# Substitutions in a minibinder against Desulfovibrionaceae adenylate cyclase

Target adenylate cyclase: MAFEIELKFLDADHESARSIMKERGGEFLSRHYERNVVLDDPGRTLYKRSALLRVRQADKITMTVKRIPADIIEGKAKVYVEHETEVSDFDETVSALQVLGYAPVFQYEKIREEWKFADCHICLDHLPFGLFIEIEGAEDEILACADLLRLKEADSCKKTYHELNRDYRARNGLEYDENFVFAPDEVKDLL

Starting binder: MLRELSDELWERMQAALRRARESGDEEGERALGFFVGFLLSDDDDDAEAAWLFEQTIDRVAEQ

In silico complex, binder last:
Amino acid sequence: MAFEIELKFLDADHESARSIMKERGGEFLSRHYERNVVLDDPGRTLYKRSALLRVRQADKITMTVKRIPADIIEGKAKVYVEHETEVSDFDETVSALQVLGYAPVFQYEKIREEWKFADCHICLDHLPFGLFIEIEGAEDEILACADLLRLKEADSCKKTYHELNRDYRARNGLEYDENFVFAPDEVKDLL
Amino acid sequence: MLRELSDELWERMQAALRRARESGDEEGERALGFFVGFLLSDDDDDAEAAWLFEQTIDRVAEQ
Repeated sequence: MAFEIELKFLDADHESARSIMKERGGEFLSRHYERNVVLDDPGRTLYKRSALLRVRQADKITMTVKRIPADIIEGKAKVYVEHETEVSDFDETVSALQVLGYAPVFQYEKIREEWKFADCHICLDHLPFGLFIEIEGAEDEILACADLLRLKEADSCKKTYHELNRDYRARNGLEYDENFVFAPDEVKDLL
Repeated sequence: MLRELSDELWERMQAALRRARESGDEEGERALGFFVGFLLSDDDDDAEAAWLFEQTIDRVAEQ
């Protein structure tokens, strides 16, 4: 656990990776559409208290609250509190929270396909702005896994999807928007 | 799992930390520590961790 790291590969060819993993003993785990709504009130009261409220639809629909205690300033290891529970309906949960005075403040979506391969965890990620492969594993195994998938280290980066969305929109002359969601009806063509 | 920050994001964080220390913004320094820790410990690459961290960088930089 303490020795695991993650690499993100840009402009990734998902079909090639799937073919290699199928042929070389990879284990398919799942493929899900994921949508996320982060909510706060107009004054960003939750953010000011170092708290996050999220409703996510993936393999399950969950409501998650995270809060970071203030004791981090003492130089101790961080401890945050997480409360997560499954709910039965995404839209109704968001609507209920809106009645209580919260509103969406950040939304993002992706399609994530997960595999186990070469002692690593592989995510084939389809974002609204591009295709990526993430490899999570031990430092001495992760580059060997990437090599088996024919992924070049030069095509990897440390940028978050938030940074990559900003770069994408700037590169394409699009108005800045922190949100990244698929076009209407696009998701069913991808699943 | 431990993530690394991009060079650009690392430099922005360091500049914000310097500004907070120079202006005595203890709340800003603490908030930067909270949200970078949240981002670095994010196993599922949840975009809201990066979003909150960058909002905190920008907020501290404005003060």

Each substitution's effect is inferred from a modelled interface, so structures and outcomes are computed, not measured.

## Helices 2 and 3 and their connecting loop

The first mutant combines F38→Q, A47→V and R59→F. Binder F38 rests on target K66 and I68, A47 sits against target F106, Y108 and F180, and R59 hydrogen-bonds to target Y47. Predicted affinity is essentially unchanged, and the starting binder remains the parent sequence. Q38 meets target Y80, V47 adds target Y161, and F59 lies against target Y47. Gains and losses may cancel.

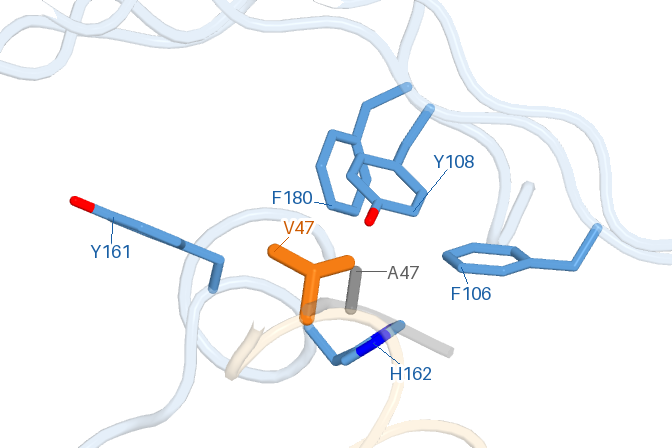
A47→V near target F106, Y108 and F180, with the old side chain gray, the new one orange and target residues blue. These views use one predicted model apiece and draw its polar contacts as dashes; the description keeps to bonds found in a majority of the models.

L9→N, D45→Q and Q55→E alter residues that respectively touch target E163, pair with target K8 and hydrogen-bond to target R44. This mutant scores below the parent sequence. N9 hydrogen-bonds to target E163 and E55 forms a salt bridge with target R44, but Q45 makes little contact. Losing the charge at position 45 is one possible cause.

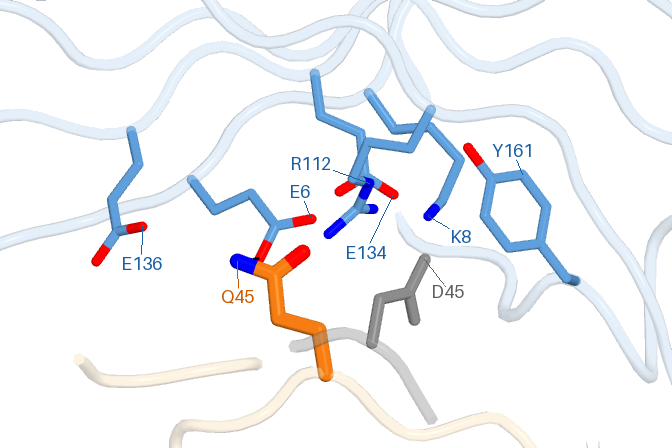
D45→Q with target E6, K8, R112 and E134.

G33→W replaces a helix 2 glycine that only grazes target I72. Predicted affinity holds steady. The tryptophan finds no lasting partner, which probably explains why its large hydrophobic surface adds nothing.

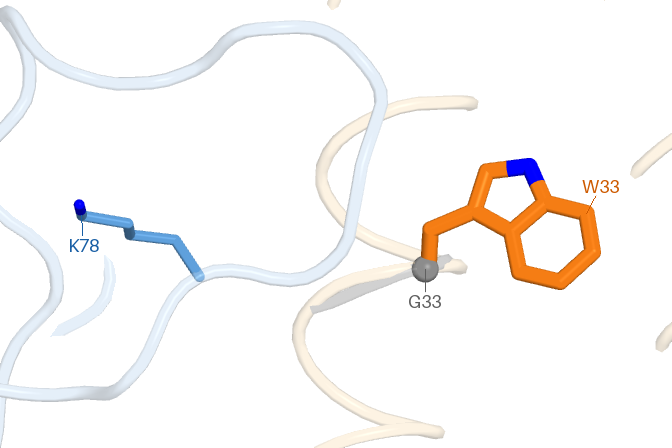
G33→W with target K78.

G33→L, D45→P and A47→P change the same glycine, the aspartate paired with target K8, and the alanine whose backbone hydrogen-bonds to target Y108. Predicted affinity falls. L33 and P45 make no stable contact, while P47 keeps the aromatic neighbours but loses the hydrogen bond. Proline's lack of an amide hydrogen may matter, as may the lost salt bridge.

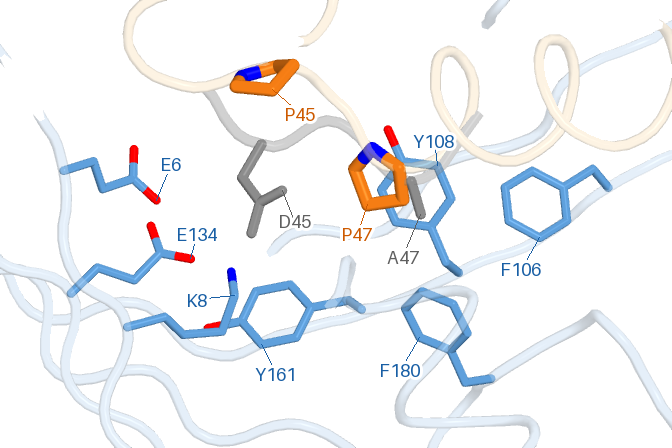
A47→P and D45→P with target K8, F106, Y108 and F180.

F38→I exchanges the ring lying on target K66 and I68 for a smaller, branched side chain. The mutant scores above the parent sequence and takes its place. I38 contacts target K66 and Y80, and binder F34, one turn away, gains target S50, A51 and R67. The compact side chain may let helix 2 settle more closely.

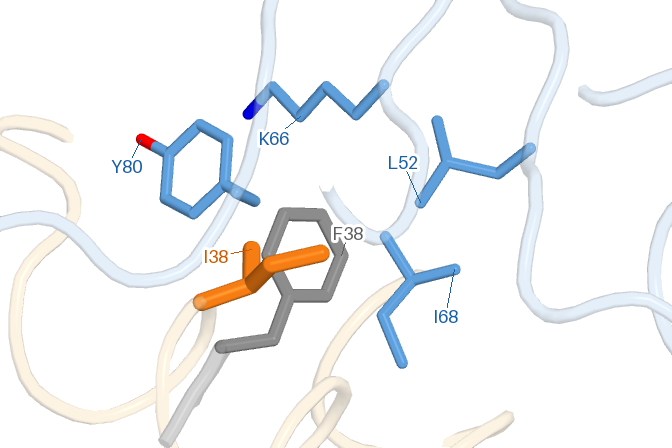
F38→I with target K66, I68 and Y80.

## The N-terminus and the helical contact surface

M1→V shortens a residue that touches target E4, I5 and E136. The mutant scores level with the parent sequence and is not kept. V1 retains only target E136, suggesting that methionine's other contacts contribute little.

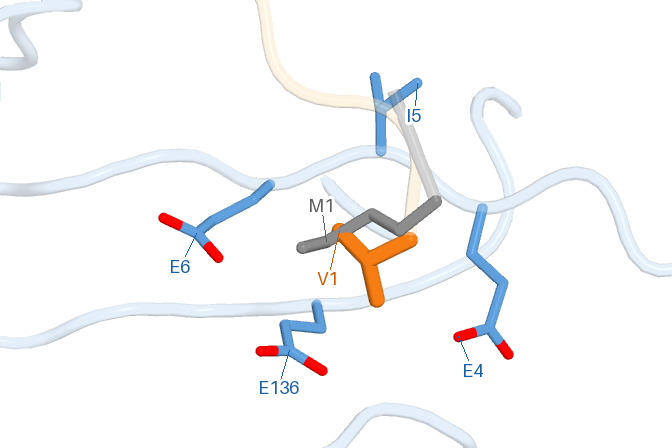
M1→V with target E4, I5 and E136.

E4→A, A47→P and V60→A come together. Binder E4 forms a salt bridge with target K158, A47 hydrogen-bonds to target Y108, and V60 has no consistent partner. Predicted affinity falls. A4 and P47 still touch the target, but the salt bridge and hydrogen bond are gone, and either loss could be responsible.

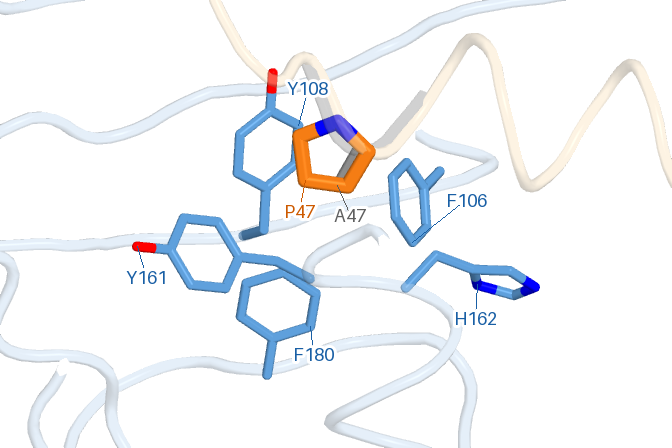
A47→P with target F106, Y108, H162 and F180.

L52→M alters a helix 3 leucine nestled against target Y47 and target L52. Predicted affinity falls sharply. Methionine keeps both partners and adds target S50, while binder D46 loses its salt bridge to target R54. The local contacts do not explain so large a drop, although leucine's shape may help position the helix.

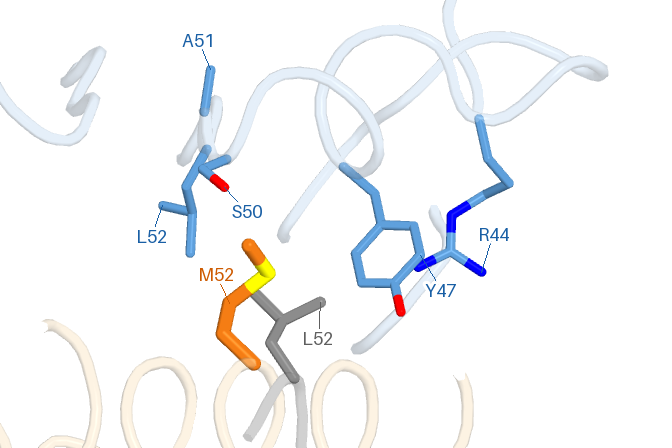
Binder L52→M with target Y47, S50 and L52.

S41→F enlarges a helix 2 residue that brushes target Y80. There is no appreciable change in predicted affinity, and the parent sequence stands. F41 remains peripheral. Binder D42 gains a hydrogen bond to target Y80 while A47 loses its bond to target Y108, perhaps an even trade.

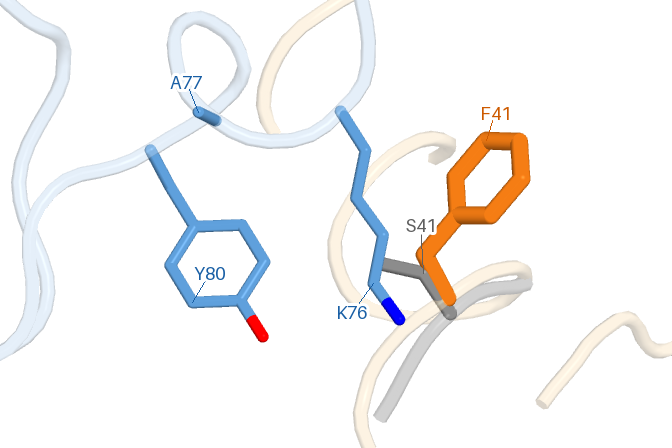
S41→F with target K76, A77 and Y80.

A47→V now appears alone, at the site facing target F106, Y108 and F180. It scores below the parent sequence. The binder shifts, and the backbone hydrogen bond moves from target Y108 to H162. The site seems to prefer alanine's small size. In the first mutant, the different residues at positions 38 and 59 may have masked this cost.

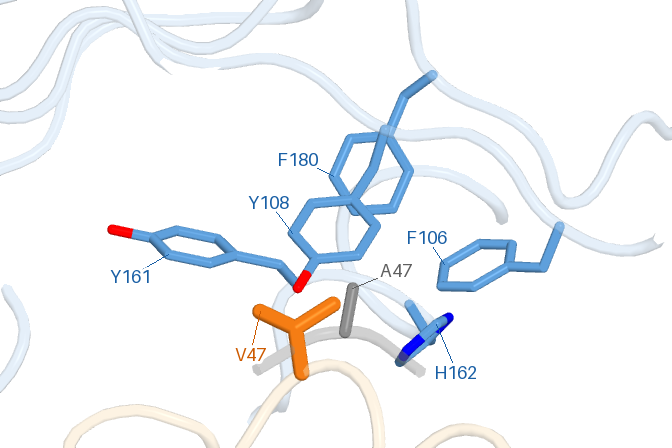
A47→V with target F106, Y108, H162 and F180.

## Helix 3 and its neighbours along the interface

I38→F, W51→Y and Q55→Y place aromatic rings at three sites. Binder I38 touches target K66 and Y80, W51 lies on target V105, F106, H162 and E178, and Q55 hydrogen-bonds to target R44. Predicted affinity falls. Yet F38 reaches further partners, Y51 keeps its neighbours and adds hydrogen bonds, and Y55 rests on target R44 and Y47. Undoing the favorable isoleucine could account for the drop, so the tyrosines cannot be judged separately.

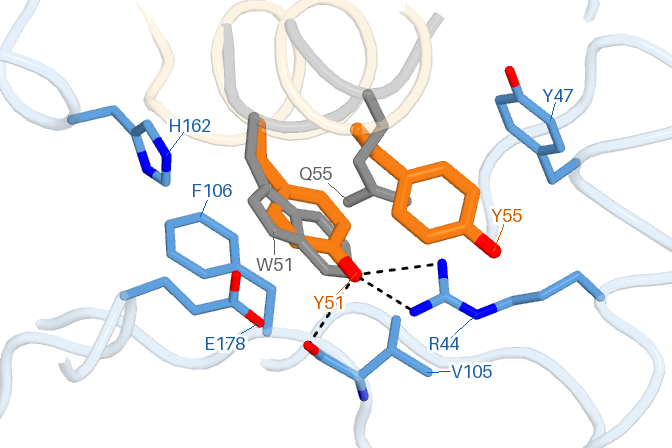
W51→Y and Q55→Y with target R44, Y47, V105 and F106.

D46→L, A47→Y and L52→I change the aspartate paired with target R54, R56 and K66, the alanine beside target Y108, and the leucine on target Y47 and L52. The mutant scores far below the parent sequence. L46 trades those salt bridges for contact with target T160, the new tyrosine hydrogen-bonds to target K110 instead of Y108, and I52 loses target Y47. Removing an acid from this basic cluster is probably costly, though all three substitutions may contribute.

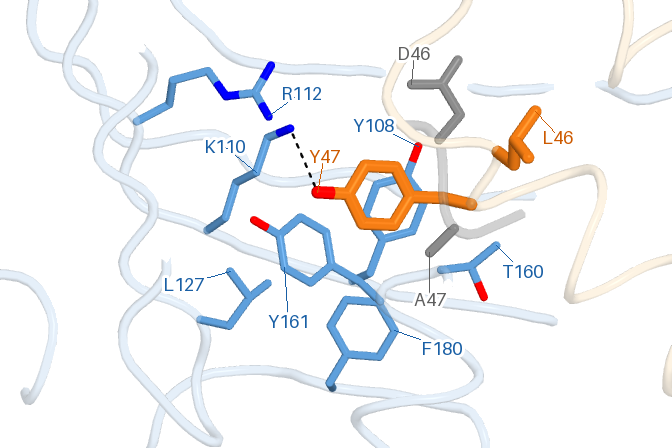
A47→Y and D46→L with target Y108, K110, T160 and Y161.

F35→Y, S41→F and A49→D are made together. Binder F35 touches target Y47 and S50, S41 skims target Y80, and A49 has no steady partner. Predicted affinity rises, and all three enter the parent sequence. D49 forms a salt bridge with target K66 and a hydrogen bond with target Y80, Y35 lies on target I68 and Y80, and F41 makes no lasting contact. Since S41→F alone was neutral, the added charge pair, the relocated ring or both probably supply the gain.

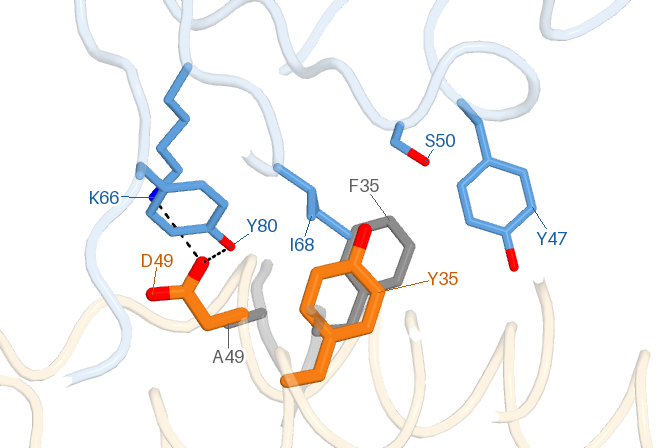
F35→Y and A49→D with target Y47, K66, I68 and Y80.

L9→N, W51→E and Q55→D follow. Binder L9 touches target E163, W51 spans target V38, R44, V105, F106, H162 and E178, and Q55 hydrogen-bonds to target R44. Predicted affinity falls steeply. The binder cannot be placed reliably, so its new contacts are unknown. A plausible cause is replacing a broad ring with a negative charge beside hydrophobic residues and target E178, but that substitution is not isolated.

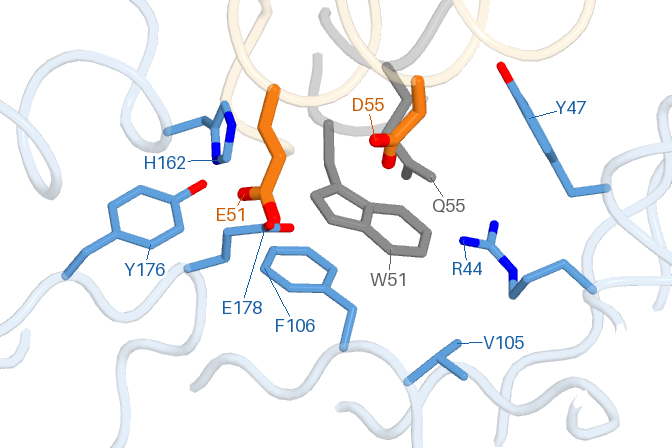
W51→E and Q55→D, overlaid on the parent's pose, with target R44, F106, H162 and E178.

Another mutant carries I38→W, E48→M and T56→L. Binder I38 touches target K78 and Y80, E48 pairs with target R54 and K66 and hydrogen-bonds to target Y108, and T56 hydrogen-bonds to target Y47. It scores far below the parent sequence. W38 rests on target K66 and Y80, M48 fills much the same site without the polar bonds, and L56 scarcely reaches target Y47. Hydrophobic contact apparently cannot replace those bonds, although tryptophan's bulk may also hurt.

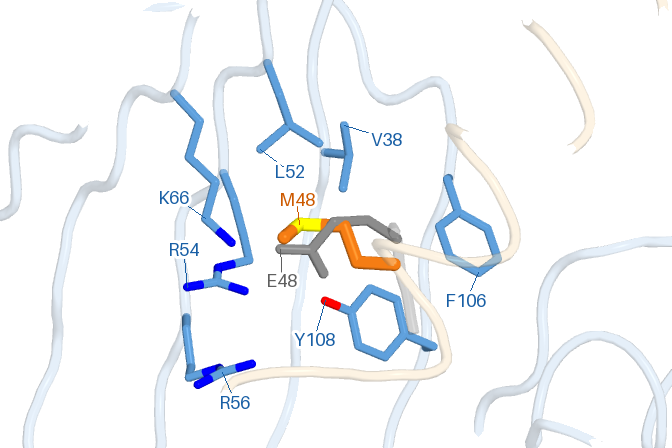
E48→M with target R54, K66 and Y108.

## The complete interface

The best design carries F35→Y, F38→I, S41→F and A49→D. It scores far above the starting binder, and its interface is predicted with confidence.

Final binder: MLRELSDELWERMQAALRRARESGDEEGERALGFYVGILLFDDDDDAEDAWLFEQTIDRVAEQ

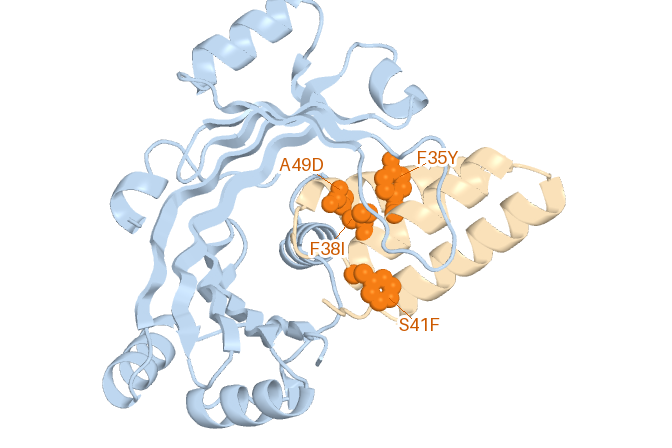
The final complex, with the target pale blue, the binder pale orange and side chains that differ from the start as orange spheres.

The predictions favor acidic side chains at binder positions 46, 48 and 49, facing the basic cluster of target R54, R56 and K66. They also favor a broad aromatic residue at 51 against target V105, F106 and H162, and retain hydrogen-bonding residues at 55 and 56 for target R44 and Y47. Binder F34 and Y35 cover the target surface around I68 and Y80. These preferences rest on modelled contacts and combined substitutions.

Single substitutions give firmer guidance on shape: isoleucine over phenylalanine at binder position 38, alanine over valine at 47, and leucine strongly over methionine at 52. Positions 1, 33 and 41 tolerate the single changes tried. For predicted affinity, the changes to avoid are proline or added bulk at 47, reshaping the leucine at 52, and probably hydrophobic replacements at 46 or 48 and an acid at 51.